Substitutions in a nanobody designed against a GFA family protein

The target was a GFA family protein from Phenylobacterium.

Target sequence: MLYRGGCKCGAVAFEVEGEIGEVIDCNCSVCKPKGYLHWFVPEAQVRMIRRPAELGEFTFNKHALRHRFCTTCGVSPFVEGPGTVAVNARCLEGVDPGALTVKPFDGASL

Starting nanobody, numbered sequentially along the chain: QVQLVESGGGSVQAGGSLRLSCAASGSIFKIIAMGWFRQAPGKEREGVAALMRVIGRTYYANSVKGRFTVSLDNAKNTVYLQMNSLKPEDTALYYCAAATVTSRSGSFSEWPNYWGQGTQVTVSA

Structure prediction before any mutation:
């Protein structure tokens, strides 16, 4: 199935090919306030329609995936690294978060 | 669907160093954490060190803090354990482990749903 997603203002837009199975709700100090519902997909399944030259980036350290956010409207649509993208399922058009299979992950205990 | 291959084990004298490597292959996009466990003869398997991919947070058992360093090369999908100032009590079979999106939630010790076959580390006095 093909999903369309992006930020609020439209500066970031992308498509994701695949089936949304389980999404991860991590309770750590970054993921919780950002409200991520992580849908992990191979990088090849994501196609950027619009990617601003000044797409925001936040990383804790060299081992972390890169947290991307729109610098215009502040929405955080995905986290990315080599070979993988964690799509924020809250940013997908036509997807009801209440209909997703959500798996909690206790990142705060680390 | 995830395969983990360890290397770097061996024998070393107390005070020495070893570096373990674990390369992940297969459906690696599903991996949310990687780490190392160890089991000495007659003992329960225990967590040694772990790293969460999304935020890069690390965990260390108290017995290894300051001596061991876990790191991840995301481009190579390889987790490393640098073991310095080794002691005879570090002698154990060391396992690479991974948690994927299908793992149960919980503490690091309850996460892994994929395991390597183990690599032996022997530290002589």
């Amino acid at each position: 199935m093909l999903y369309r997603g992006g930020c609020k203002c439209g500066a970031v837009a992308f498509e994701v090919e695949g089936e949304i199975g389980e999404v991860i709700d991590c309770n750590c100090s970054v993921c919780k306030p950002k409200g991520y519902l992580h849908w992990f997909v191979p990088e090849a399944q994501v196609r950027m329609i619009r990617r601003p030259a000044e797409l925001g980036e936040f990383t804790f350290n060299k081992h972390a995936l890169r947290h991307r956010f729109c610098t215009t409207c502040g929405v955080s649509p995905f986290v990315e690294g080599p070979g993988t993208v964690a799509v924020n399922a809250r940013c997908l058009e036509g997807v009801d978060p209440g209909a997703l299979t959500v798996k909690p992950f206790d990142g705060a205990s680390l | 669907q995830v395969q983990l291959v360890e290397s770097g084990g061996g024998s070393v004298q107390a005070g020495g160093s070893l570096r373990l490597s674990c390369a992940a292959s297969g459906s690696i996009f599903k991996i949310i954490a990687m780490g190392w466990f160890r089991q000495a003869p007659g003992k329960e398997r225990e967590g040694v060190a772990a790293l969460m991919r999304v935020i890069g947070r690390t965990y260390y058992a108290n017995s290894v803090k300051g001596r061991f360093t876990v790191s991840l090369d995301n481009a190579k999908n390889t987790v490393y354990l640098q073991m310095n100032s080794l002691k005879p009590e570090d002698t154990a079979l060391y396992y690479c482990a991974a948690a994927t999106v299908t793992s149960r939630s919980g503490s690091f010790s309850e996460w892994p749903n994929y395991w390597g076959q183990g690599t032996q580390v022997t530290v002589s006095a």

All structures and outcomes were computed, with effects judged from interface scores rather than by experiment.

The first trial introduced F29T in CDR1 and L51E in CDR2 into the starting design, which served as the template. The variant was predicted to bind far more weakly. Binder Phe29 had rested against target Phe40, Val41, Pro42 and Thr84, and binder Leu51 against target His63. With both hydrophobic side chains made polar, no reliable binding arrangement emerged, and the loss could not be assigned to either substitution alone.

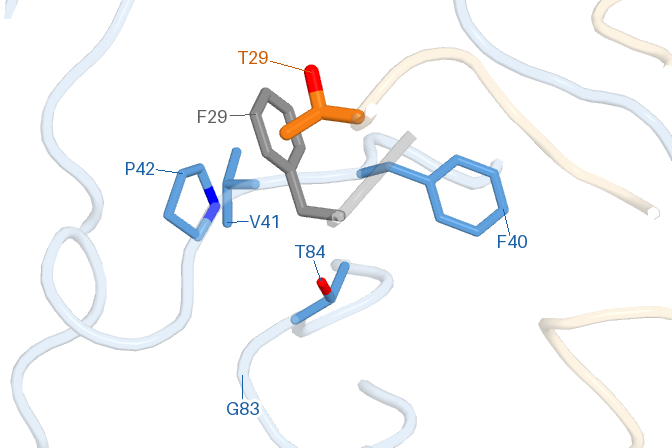
F29T is shown near target Phe40, Val41, Pro42 and Thr84, with the old side chain gray, the new one orange and target residues blue. Each close-up shows one of several predicted models, with close polar atoms joined by dashes; the discussion ignores those that don't recur across predictions.

Trial 2 paired L51R with G106S in CDR3, and the result was far inferior by the score. The complex could not be modelled with confidence. Binder Gly106 had only grazed target Asp106, while Leu51 had lain against target His63. A charge at position 51 may have been unwelcome, although giving up a flexible glycine could also have disturbed CDR3.

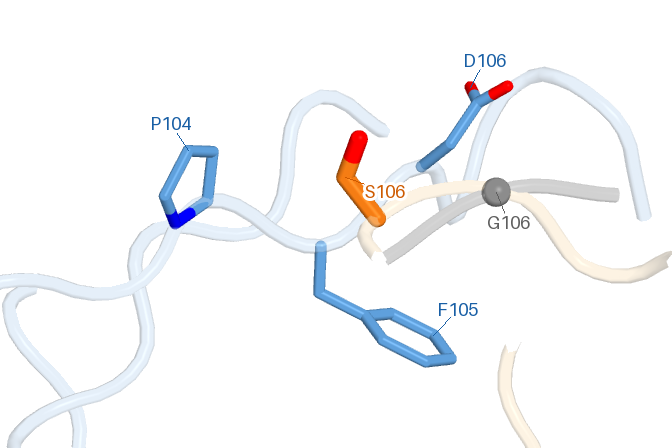
G106S is shown beside target Pro104, Phe105 and Asp106.

In trial 3, F29M and the CDR2 substitution G56M were predicted to destabilize the complex greatly. The nanobody's position on the target became uncertain. One methionine replaced a flat ring with a flexible chain, and the other added bulk where the binder's backbone had hydrogen-bonded to target Asn61. Either could have been responsible.

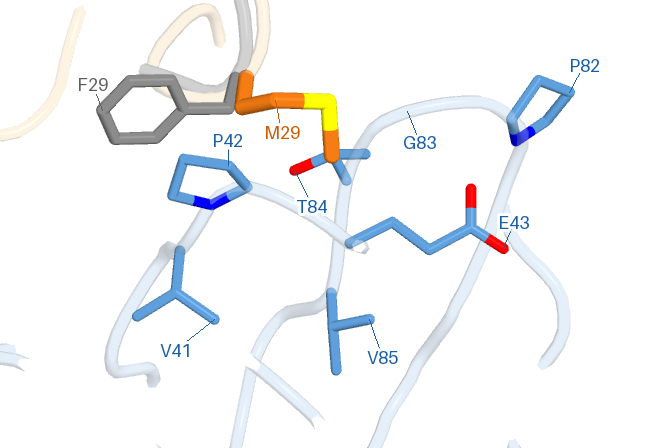
F29M is overlaid on the template's pose, near target Val41, Pro42 and Thr84.

Trial 4 made F29L alone, giving what was expected to be a much weaker binder. Again there was no dependable model of the complex. Since leucine is also hydrophobic, the result suggested that the target surface formed by Phe40, Val41, Pro42 and Thr84 called for the broad face of an aromatic ring.

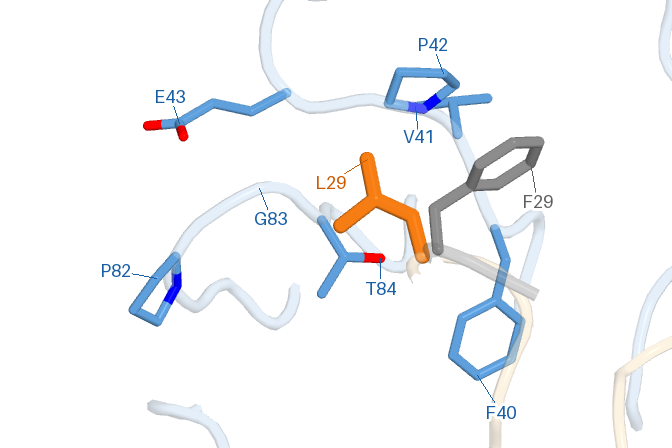
F29L is overlaid on the template's pose, near target Phe40, Val41, Pro42 and Thr84.

The adjacent CDR2 substitutions V54H and I55Y made up trial 5, which proved far inferior by the score. Binder Val54 had contacted target Phe40, and Ile55 had contacted target Cys28 and Phe60. Two larger, more polar rings may have fitted these nonpolar sites poorly, but the variant's placement was too uncertain to show how.

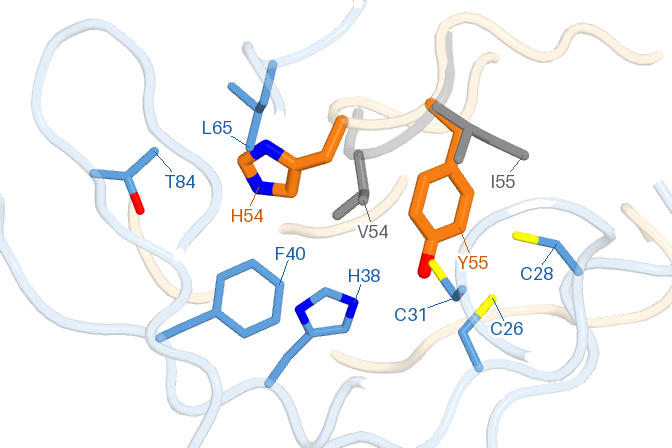
V54H and I55Y are overlaid on the template's pose, near target Cys26, Cys28, Cys31, His38 and Phe40.

Trial 6 combined F29Y and I32L in CDR1, and this design was predicted to bind more tightly. Binder Tyr29 kept the ring's packing partners, though its backbone no longer hydrogen-bonded to target Thr84. Leu32 retained target Phe40 and Phe105 and also reached Ile24, perhaps because its different branching better suited this hydrophobic strand surface. Elsewhere, binder Arg53 gained a hydrogen bond to target Thr84 and the backbone of binder Val101 gained one to target Lys103, while binder Arg57 and Ser105 lost contact with target Leu110 and Pro104, respectively. The contributions of the two substitutions were not separated, and both passed into the template.

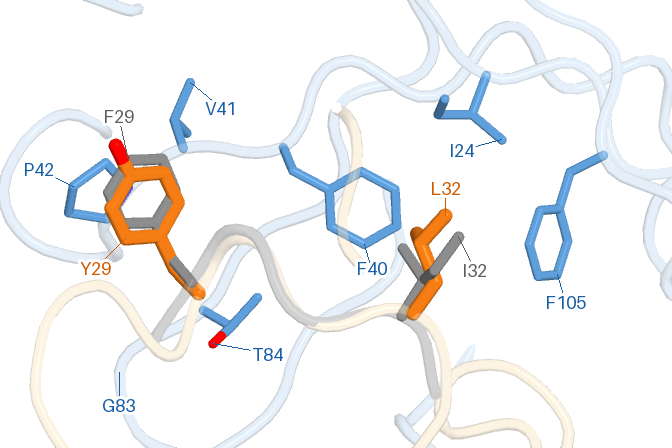
F29Y and I32L are shown with target Ile24, Phe40, Pro42, Thr84 and Phe105.

V54L, in trial 7, was predicted to stabilize the complex. The valine side chain had touched only target Phe40, whereas leucine, longer by one carbon, also reached Cys26, Cys31 and His38. Its backbone kept a hydrogen bond to target His67 and lost one to Leu65. Binder Met52 additionally met target Cys28, and binder Arg57 bonded to the backbone of target Gly107. Fuller occupation of a site lined with sulfur atoms and rings probably explained the gain. The variant became the template.

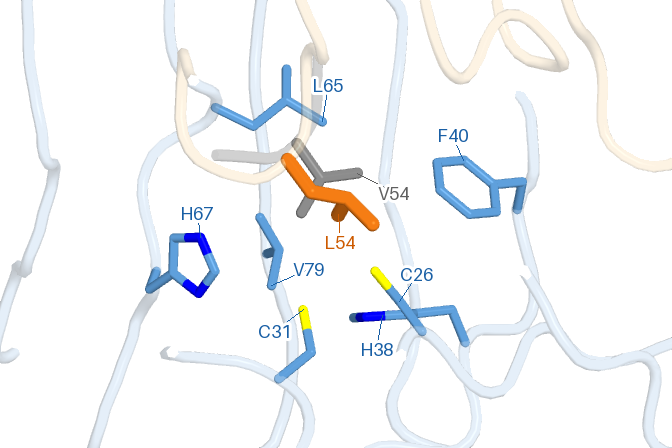
V54L is shown among target Cys26, Cys31, His38 and Phe40.

With R53Y and G56L in CDR2, the nanobody of trial 8 was expected to be a far weaker binder. Binder Arg53 had lain against target Leu65, paired with its backbone and hydrogen-bonded to target Thr84, but tyrosine kept only a glancing contact with Leu65. Leu56 touched target Ala64 in place of the glycine's bond to Asn61. Although binder Ile55 picked up target Phe60, binder Leu51 and framework Leu72 both parted from target His63. Together the substitutions appeared to upset the fit along this target loop.

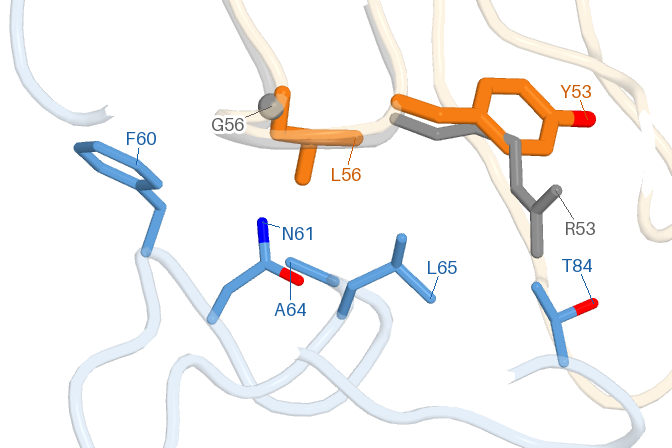
R53Y and G56L are shown with target Phe60, Asn61, Ala64, Leu65 and Thr84.

Trial 9, V101H in CDR3, was inferior to the template by the score. Binder Val101 had sat against target Ile24 and Phe40, with its backbone hydrogen-bonded to Lys103. Histidine gave up these interactions and simply leaned on Lys103. New contacts arose, including binder Thr102 with target Phe105 and binder Arg104 with target Pro104, but apparently did not make up for withdrawing a compact nonpolar group from the hydrophobic surface.

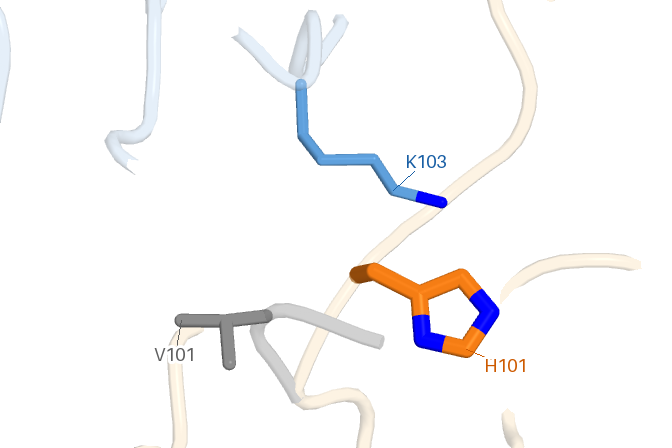
V101H is shown beside target Lys103, with the template overlaid on the variant's pose.

The substitution in trial 10 was Y29S, which was predicted to destabilize the complex severely. No trustworthy bound structure was obtained. Serine was presumably too small and polar to cover target Phe40, Val41, Pro42 and Thr84 as tyrosine had, in keeping with a need for an aromatic ring at this position.

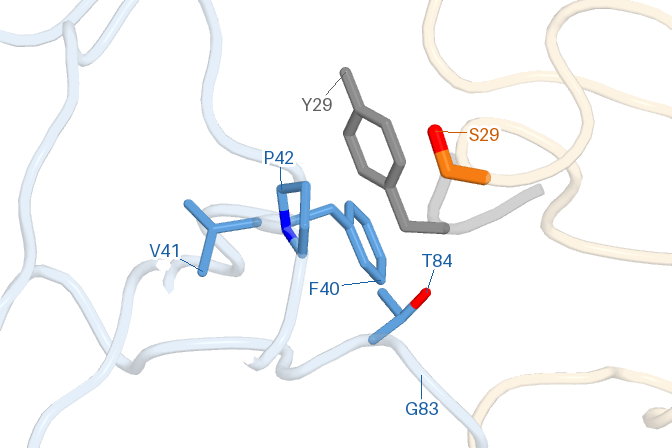
Y29S is shown near target Phe40, Val41, Pro42 and Thr84.

Trial 11 brought L54H and Y59W into CDR2, and the variant was predicted to bind more weakly. Binder His54 preserved the backbone bond to target His67 but left Cys26, Cys31, His38 and Phe40 for Leu65. Trp59 contacted target Leu110 as tyrosine had, while binder Met52 lost target Cys26 and Cys28 and binder Phe108 lost target Leu110. The contacts pointed to polar histidine as a poor replacement for leucine, though a cost from tryptophan could not be excluded.

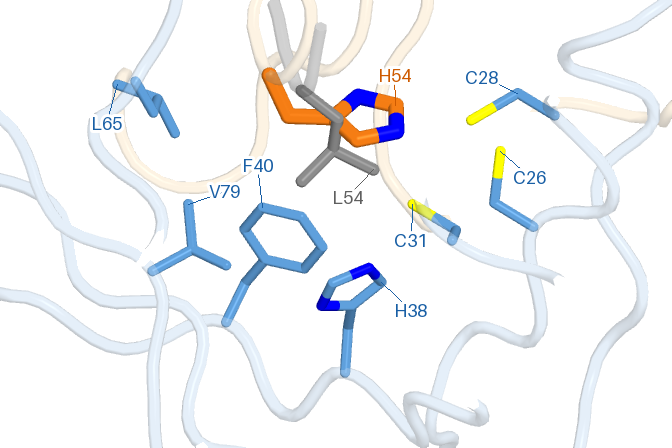
L54H is shown among target Cys26, Cys31, His38, Phe40 and Leu65.

In trial 12, L54G yielded a design far inferior by the score. The nanobody could no longer be placed with any certainty. Glycine removed the whole side chain that had reached target Cys26, Cys31, His38 and Phe40, probably leaving that site empty and loosening CDR2 as well.

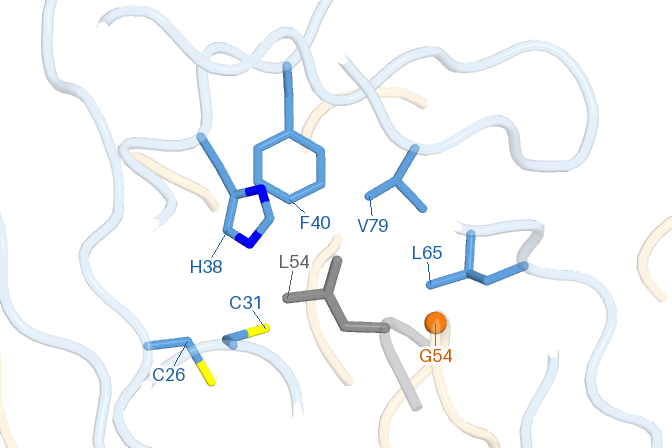
L54G is shown among target Cys26, Cys31, His38 and Phe40.

Trial 13 joined A99I and W111R in CDR3, and the product was expected to be a stronger binder. Binder Ala99 had scarcely reached target Phe105, whereas the larger isoleucine settled against it. Trp111 had contacted target Leu110, but arginine found no lasting partner. Binder Gly106 formed a main-chain hydrogen bond with target Asp106, while the bonds from binder Arg57 to target Gly107 and from binder Thr102 to target Lys103 disappeared, as did the contact of binder Met52 with target Cys26. Better burial of Phe105 was a plausible source of the gain, but neither substitution was tested alone. Both were carried into the template.

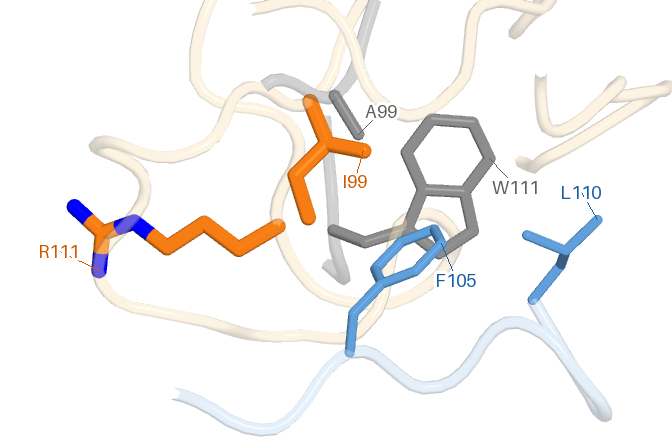
A99I and W111R are shown with target Phe105 and Leu110.

After R53I in trial 14, the nanobody was predicted to bind more weakly. Isoleucine maintained both the packing and the backbone pairing with target Leu65, and only the hydrogen bond to target Thr84 was lost. This suggested that the polar tip of arginine contributed something that a hydrocarbon side chain could not supply.

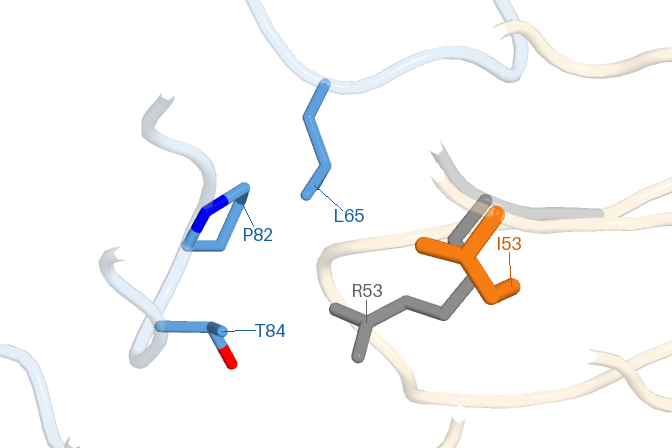
R53I is shown with target Leu65, Pro82 and Thr84.

Trial 15 tested G56L by itself, and it was predicted to destabilize the complex. Leucine gained contacts with target Phe60 and Ala64 but lost the backbone bond to Asn61. Binder Leu51 also separated from target His63, and binder Arg53 from target Leu65. Glycine probably allowed a close approach or backbone shape on which its neighbours depended, consistent with the earlier paired trials that enlarged this residue.

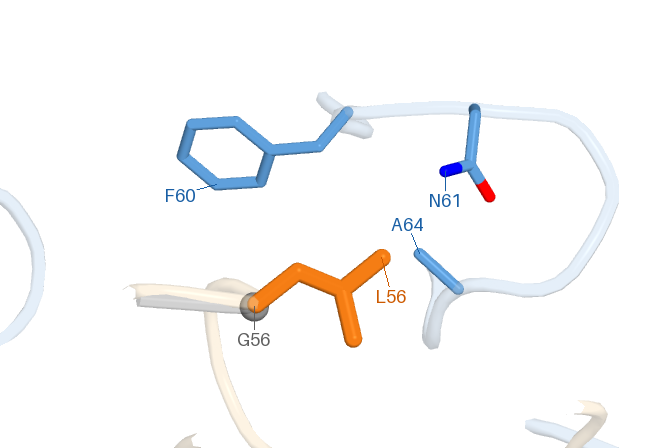
G56L is shown beside target Phe60, Asn61 and Ala64.

M52R and R57G, both in CDR2, left the design of trial 16 far inferior by the score. Binder Met52 had spanned target Cys28, Phe105 and Leu110. Of these, arginine kept only Leu110, turning instead to touch target Gly107 and bond to its backbone. Gly57 lost the packing and hydrogen bond that Arg57 had made with target Ala108, and binder Gly106 lost its bond to target Asp106. A charge in a nonpolar site and the removal of a neighbouring anchor may both have been costly.

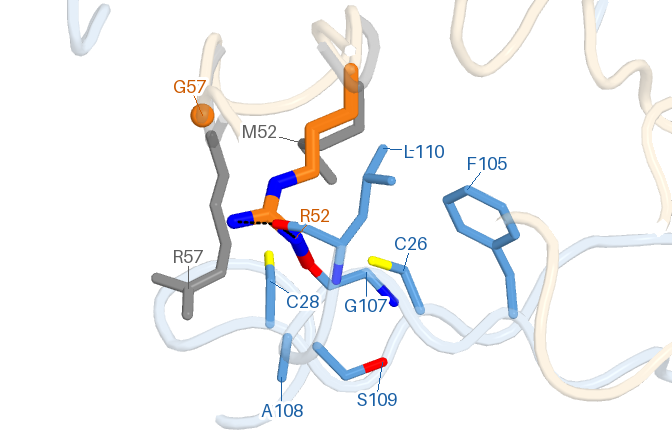
M52R and R57G are shown with target Cys28, Phe105, Gly107, Ala108 and Leu110.

The best design overall was the template from trial 13, carrying F29Y, I32L, V54L, A99I and W111R. It was predicted to bind far more tightly than the starting nanobody, and its interface was modelled with confidence.

Final sequence: QVQLVESGGGSVQAGGSLRLSCAASGSIYKILAMGWFRQAPGKEREGVAALMRLIGRTYYANSVKGRFTVSLDNAKNTVYLQMNSLKPEDTALYYCAAITVTSRSGSFSERPNYWGQGTQVTVSA

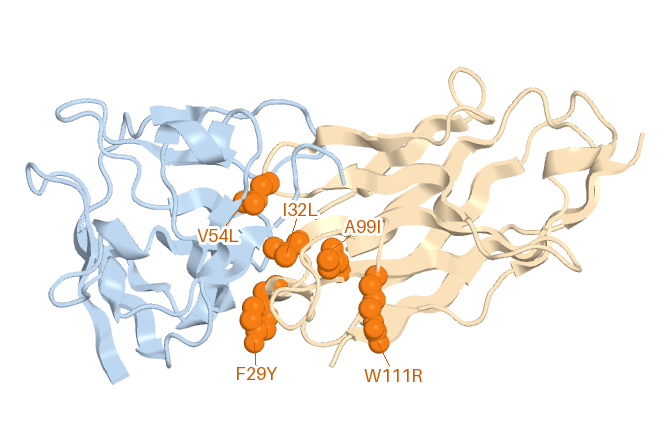
The whole final complex is shown with the target pale blue, the binder pale orange and the side chains that differ from the start as orange spheres.

Against this target, the predictions favored well-fitted hydrophobic side chains over the strand surface around Ile24, Phe40 and Phe105. On the binder, this meant an aromatic ring at 29, valine rather than histidine at 101, and leucine at 54 to reach target Cys26, Cys31 and His38. Leu32, Met52 and Ile99 extended this nonpolar cover, although the evidence for each came only from paired substitutions. Tryptophan at 111 was dispensable, at least alongside Ile99.

Along the target loop from Phe60 to Leu65, the predictions favored a binder that preserved its backbone hydrogen bonds, with glycine at 56 and an arginine at 53 that could also reach target Thr84. They disfavored nonaromatic residues at 29, removal of the side chain at 54 and bulk at 56, even when that bulk made new contacts. Less certainly, they also disfavored histidine at 54 and charged residues at 51 or 52.